Designing a minibinder against the DNA-binding protein RdgB

A tryptophan in a loop marked one end of the binding site on the DNA-binding protein RdgB. Beside it ran a strip of hydrophobic side chains on the target's helices, bordered by charged residues. All structures and binding effects described here were predicted by computation, and none was measured.

Target sequence: MADERVPELVTDLEDQMAACLLSELPIERKKALALSKKVARHITDNWGGQLIYIPKNHLGQLSERDMQVYRDFDGRNHAALAKKYHLTVQQIYKIVKEVGRRERAKSQGDLFGDAADKPK

Starting 92-residue minibinder: SDEEKELLKRIFRIIERPFVRMLKKMANRWAEENGDEEKAKEVFEMGAEMMEEVVEEFEEEEVDVDAEEEIMKLVDELIKTLKMALRKLMSQ

Predicted complex (target, then binder):
């Protein structure tokens, strides 16, 4: 279960750290591996279900660009945003809809912690 | 001791390299998918410079706590830098 959630990038980091420690310090192999594993686990724990892998698909529309589009959106300026961000108007509609959905869900949880209350 | 402090500083520098490598891999993958190599290079260079600054701060501080604790504090700051760089890479 947990092994499927360790992205390839974190595994690569673990391997490189162990290699660097062993090549540059007079350190026991097991100590180098233990430190490297601890760091890799710390990365996984601190990423908290965030995207660590950048896929080739549509996922990039949930990026910091998308957040900025959402912040700039005033209810009417789809065409201006399309020009500003070099996107189509349709892409702007999708971004505002998806980021808006995520921001409402996030703010609701953050404001109340786990104090559940029906969405209005 | 002075010897332990110097070893710790060496460890800080060694730990930085895999993080810079991970940032580079992230930037390269983003560039391949989005066709903007110049942005990926700019974000990578910014993030790598920030990581260097973090390591320099840790090397310059007087350390009187457990070495492992300091190592993991450095790792925390490098992770924050990596997250910030990734967010900037995905913005716009």

The binder's first helix ran from target L25 past M17 and L13 to L9. Its third helix covered target K38, V39, H42, I43 and the tryptophan, W47. Each step mutated the binder and was compared with the best design so far.

The first step combined K25->A and M90->F. In the first helix K25 had rested against target L9 and D12, while M90, at the end of the third, had met target I54. The pair was computed to be unfavorable. Alanine only grazed L9, phenylalanine found no lasting partner, and the binder moved, breaking the salt bridge from its R21 to target D12. Either mutation could have been responsible.

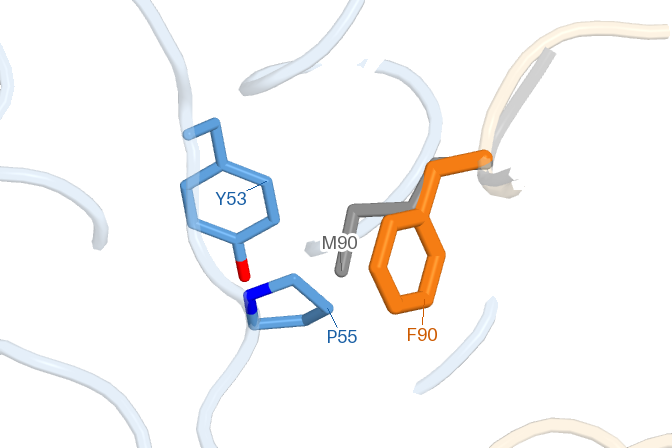
M90->F near target Y53 and P55, with the old side chain gray, the new one orange and target residues blue. In every panel, a dashed line is a polar contact in that particular model; the text follows the consensus of the predictions, so the two can differ.

Next came L86->R, at a third-helix leucine that had lain against target W47 and I54. This was expected to enhance affinity and was carried forward. In an adjusted pose, arginine kept the W47 contact and formed a salt bridge with target D3, although binder R29 now approached the like-charged target R5. Arginine probably suited the spot because its long stem can cover a ring while its tip reaches an acid.

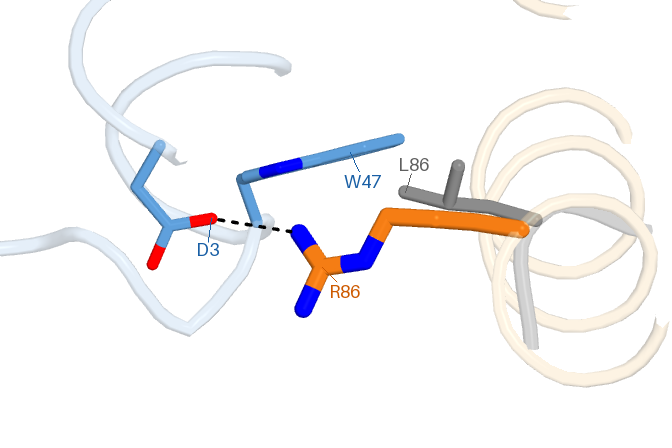
L86->R with target D3 and W47.

M72->Q and M90->E were then tried together in the third helix. M72 had sat against target K38 and H42, and M90 by now only brushed target M1. The variant was far inferior by the score. The binder shifted, glutamine kept only H42, and glutamate made no stable contact. A polar amide may have been a poor cover for the hydrocarbon stem of K38, though its effect was not isolated.

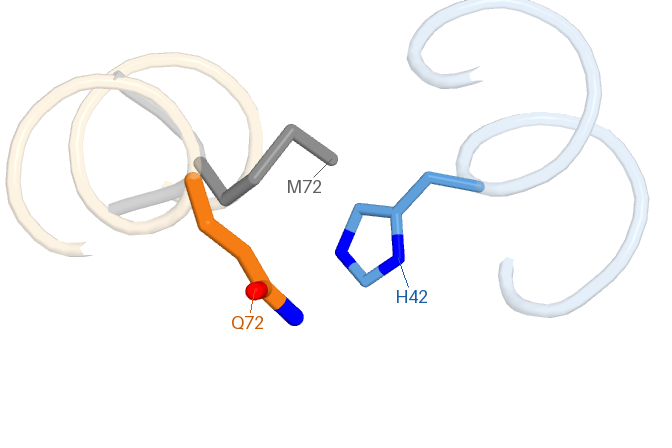
M72->Q beside target H42.

The following step paired I15->T in the first helix with I79->V in the third. I15 had contacted target M17, and I79 target H42 and I43. A large reduction in affinity was expected, and the binder could not be placed reliably. Both mutations removed hydrophobic bulk from the middle of the interface, which plausibly loosened the fit.

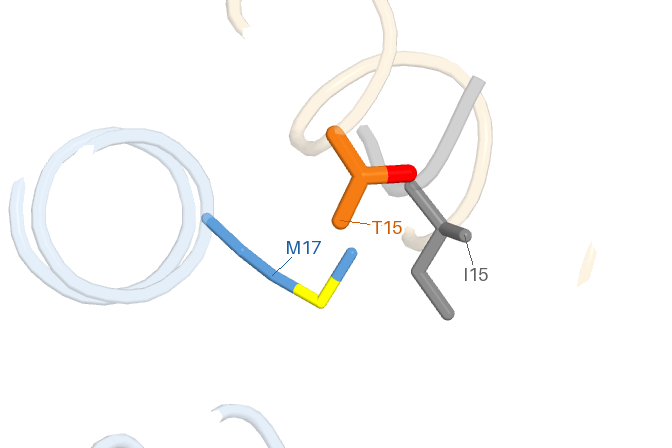
I15->T with target M17.

I15->Y changed the same neighbor of target M17, this time alongside L82->V, whose leucine had leaned on target W47. The combination was computed to be strongly unfavorable. Tyrosine reached target M17, L21, L35 and V39, and valine still met W47. However, the binder was displaced, its F19 left target V39, and its R21 and K25 both left target D12. The ring may have gained its contacts by wedging others apart, though the shorter valine could also have contributed.

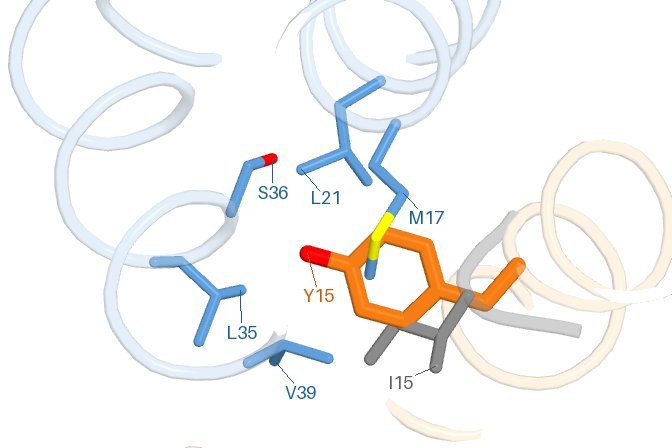
I15->Y among target M17, L21, L35, S36 and V39.

E56->D shortened a second-helix glutamate that had no regular contact with the target. Predicted affinity was essentially unchanged, and the mutation was not kept. Aspartate also stayed clear of the target, so a swap that preserved the charge presumably mattered little.

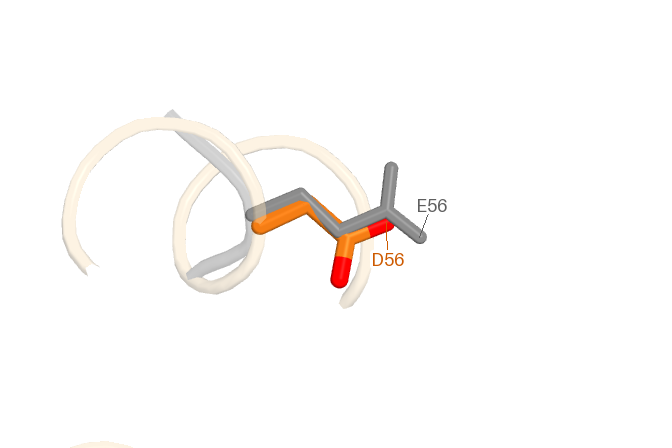
E56->D, with no target residue close enough to draw.

E32->V and E33->L replaced two acids late in the first helix. E32 had lacked a consistent partner, and E33 had lightly touched target M1 and R5. By the score, the result was markedly inferior. Valine skimmed target A105 and leucine target I54 and N57. In the altered pose, binder K24 and N28 met target F112, while binder F19 lost target M17 and binder K25 lost target D12. The added hydrophobic surface may have encouraged a competing arrangement.

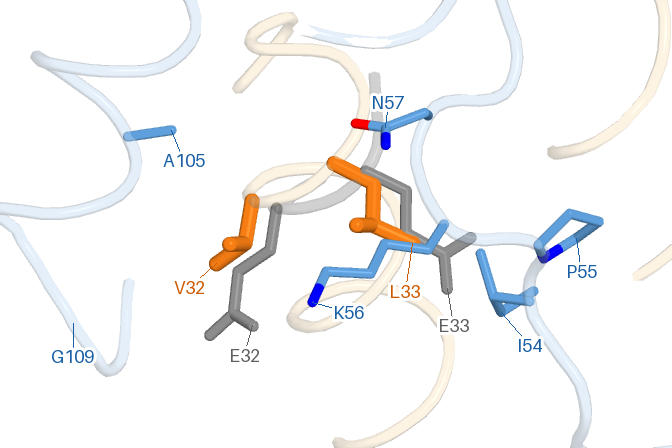
E32->V and E33->L near target I54, N57 and A105.

D76->E lengthened a third-helix aspartate that had been hydrogen-bonded to target H42. The computed effect was about neutral, and aspartate was retained. Glutamate held no persistent contact and the binder moved, suggesting that this hydrogen bond was dispensable.

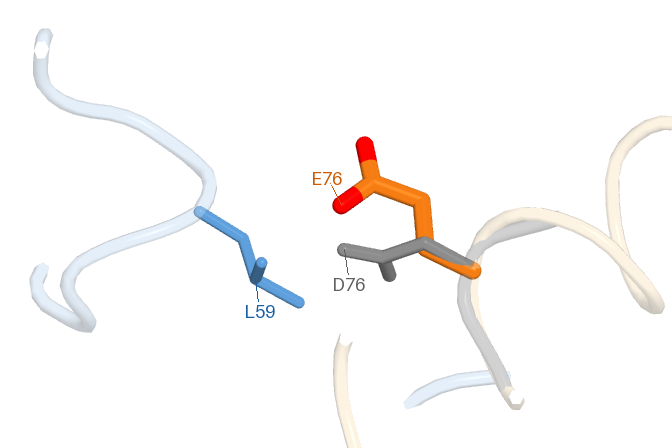
D76->E with target L59.

R17->D was combined with I71->V. In the first helix R17 had formed a salt bridge with target E24, and in the third I71 had just reached target L35. These mutations were expected to reduce affinity sharply. Valine still grazed L35, but aspartate engaged nothing, and the repositioned binder lost the contacts of its K25 with target D12 and its M26 with target W47. Putting an acid where E24 had found a positive partner seemed the likelier cause, although neither mutation was tested alone.

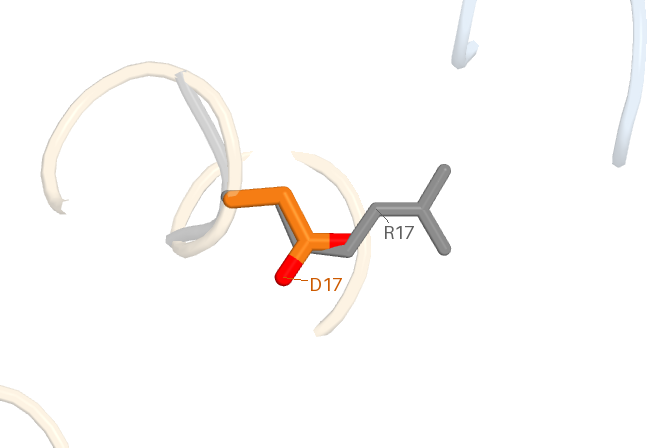
R17->D, with no target residue within drawing range.

R21->M stood alone, replacing a first-helix arginine that had paired with target D12 and lain along target Q16. It proved far inferior by the score. Methionine made only a glancing contact with Q16, and as the binder moved, its K25 left target D12 and its F19 left target M17. A neutral chain cannot form the salt bridge, which had probably helped hold this helix in position.

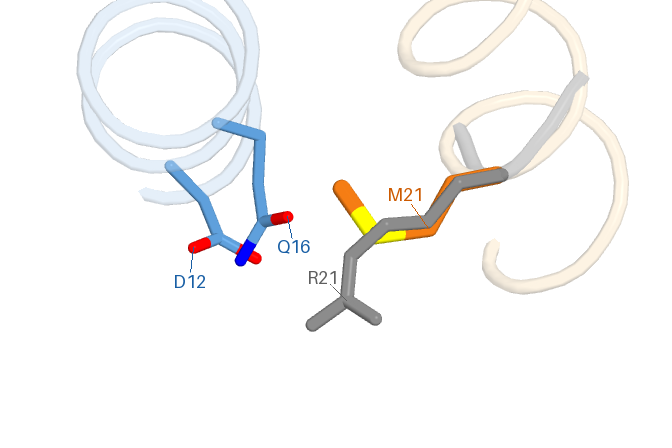
R21->M with target D12 and Q16.

Another step joined E68->N and V75->M in the third helix. E68 had made a salt bridge with target K38, and V75 had nestled against target V39. The pair was computed to be highly unfavorable, yielding no trustworthy model of the complex. Loss of the charge, crowding by the longer methionine, or both could have explained it.

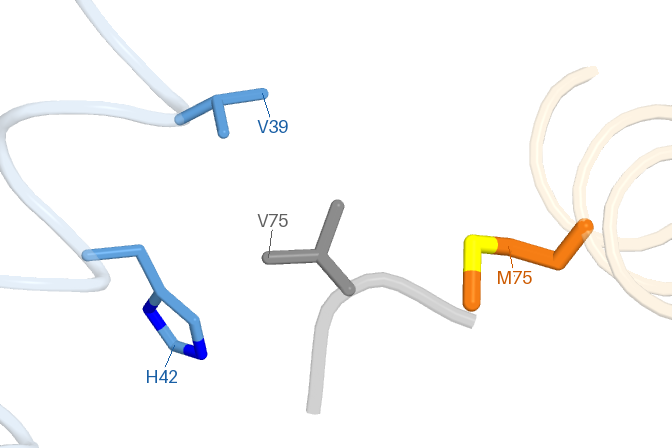
V75->M beside target V39 and H42.

E68->D with I71->V shortened both the partner of target K38 and the side chain at the fringe of target L35. Affinity was expected to fall steeply, and the binder's placement was again uncertain. Aspartate kept the charge but may have lacked the reach, though a role for the valine could not be excluded.

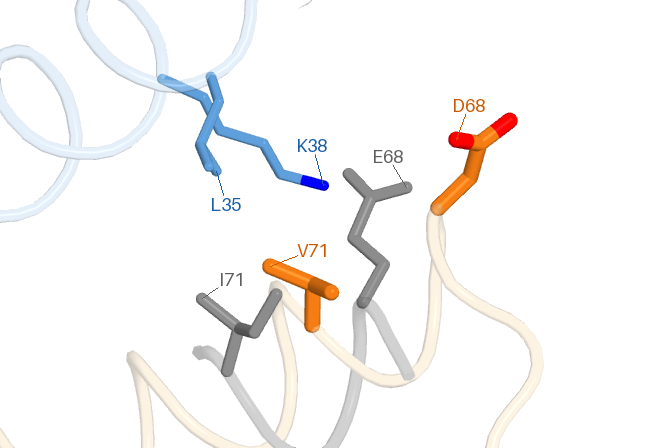
E68->D and I71->V with target L35 and K38.

E68->K, by itself, reversed the charge opposite target K38. It was computed to be very unfavorable, with no dependable binding arrangement. Two facing lysines would be expected to repel. Together, the asparagine, aspartate and lysine variants suggested a need for both the charge and the length of glutamate, but only lysine was tested in isolation.

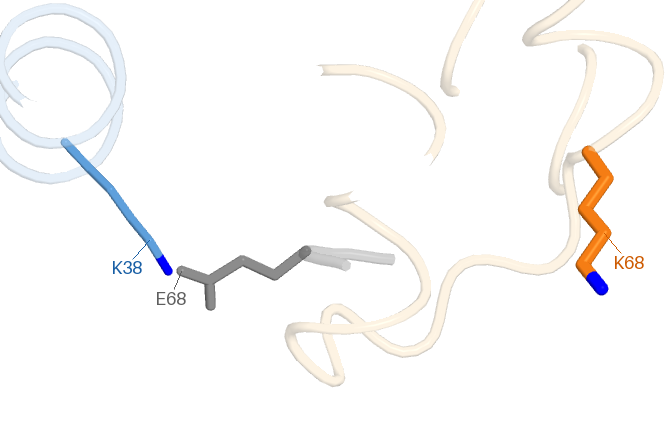
E68->K with target K38.

R29->I changed a first-helix arginine that had bridged to target E8, touched target L9 and sat close to the positive target R5. The mutant was much inferior by the score. Isoleucine contacted R5 and L9, but the binder slid, separating its R21 from target D12 and its F19 from target M17. Removing the like charge was not enough, perhaps because a short, beta-branched side chain fitted too poorly to offset the lost salt bridge.

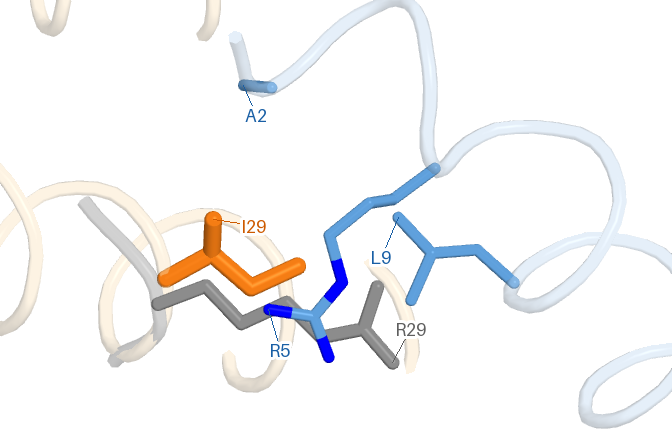
R29->I with target A2, R5 and L9.

R29->M altered the same arginine near target R5, E8 and L9, together with P18->T at a first-helix proline that had touched target L13, Q16 and M17. This pair was computed to be favorable, and both mutations joined R86 in the best design so far. Threonine kept the proline's partners, and methionine lay against target M1, R5 and L9. Binder E33 gained a hydrogen bond to the backbone of target M1, and binder L7 and I71 settled against target L25 and L35 respectively, though binder F19 lost target M17. Flexible methionine may have relieved the repulsion while fitting better than isoleucine, and removing proline may have steadied the helix. The credit could not be divided between them.

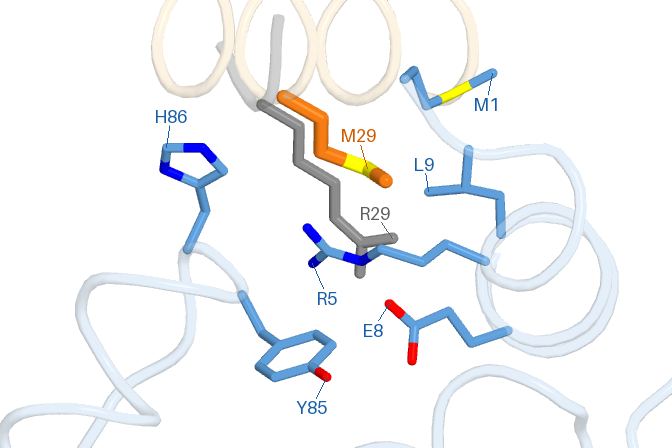
R29->M with target M1, R5, E8 and L9.

F12->L replaced a first-helix phenylalanine that had made no sustained target contact. The variant was roughly equal by the score and was not adopted. Leucine likewise stayed off the target, while neighboring binder I11 traded target L25 for L21, apparently an even exchange.

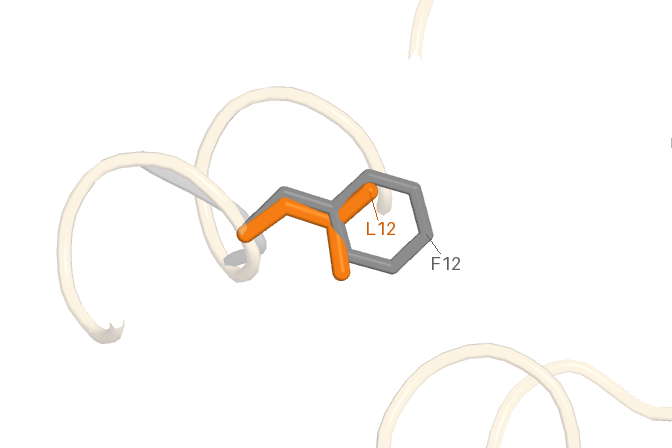
F12->L, with no target residue near enough to show.

L7->A and D76->S affected the first and third helices, where L7 had covered target L25 and D76 had hydrogen-bonded to target H42. The expected loss of affinity was large. The binder adopted a different pose, with alanine against target E24 and L25 and serine still bonded to H42. Since position 76 had tolerated glutamate, the lost leucine bulk was the stronger suspect, but this remained an inference.

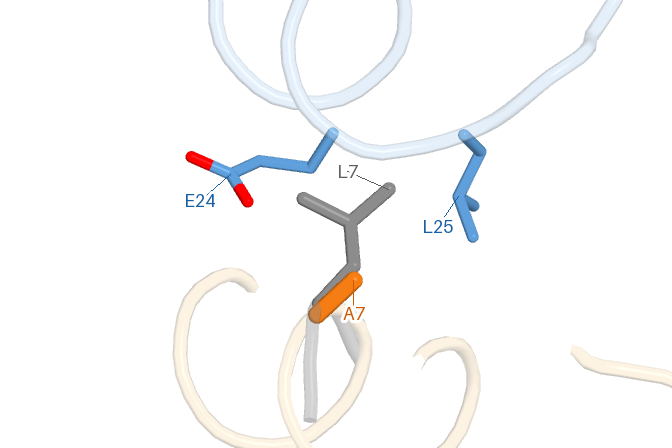
L7->A with target E24 and L25.

V75->F enlarged the third-helix valine that had sat against target V39. The mutation was computed to be strongly unfavorable. Phenylalanine kept no regular target contact, and in the shifted complex binder T18 and F19 lost target L13, with T18 also leaving target Q16. As may have happened with methionine here, the larger side chain probably did not fit.

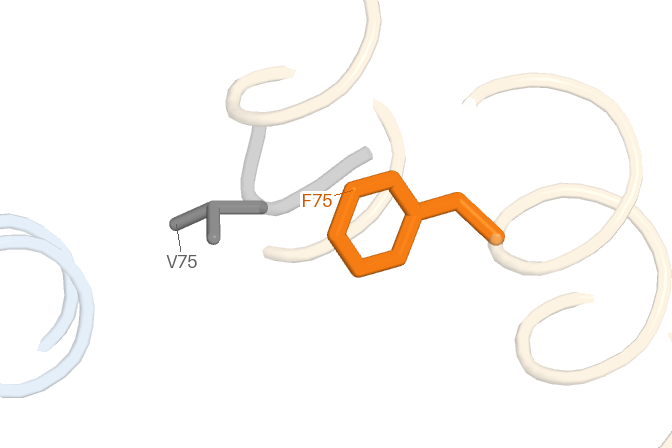
V75->F, with no target residue close enough to appear.

The best design overall carried P18->T, R29->M and L86->R. It was far superior to the start by the score, and its interface was predicted with confidence.

Final sequence: SDEEKELLKRIFRIIERTFVRMLKKMANMWAEENGDEEKAKEVFEMGAEMMEEVVEEFEEEEVDVDAEEEIMKLVDELIKTLKMARRKLMSQ

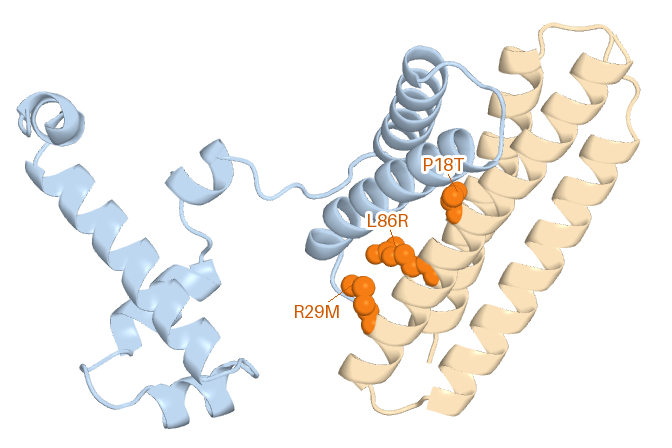
The final complex, with the target pale blue, the binder pale orange and the side chains that differ from the start shown as orange spheres.

The predictions favored a closely fitted hydrophobic center. Binder L7, I11, I14 and I15 covered the stretch from target M17 to L25, F19 and M22 met target L13, V75 and I79 lay against target V39 and I43, and M26 and L82 flanked target W47. Several of these were never mutated, so their importance rested on contacts alone. Variants that shrank L7, I15, I79 or L82, enlarged I15 or made M72 polar all fared badly in the calculations, though always in pairs. Position 75 appeared to need a small hydrophobic side chain.

Around that center, the predictions favored long, complementary charges: arginine at binder 21 for target D12, glutamate at 68 for target K38, arginine at 86 for target D3 and W47, and, less certainly, arginine at 17 for target E24. They also favored methionine at 29 together with threonine at 18, while positions 12, 56 and 76 tolerated conservative swaps. They argued against neutralizing R21, reversing the charge at 68, placing isoleucine at 29 or phenylalanine at 75, and making both 32 and 33 hydrophobic.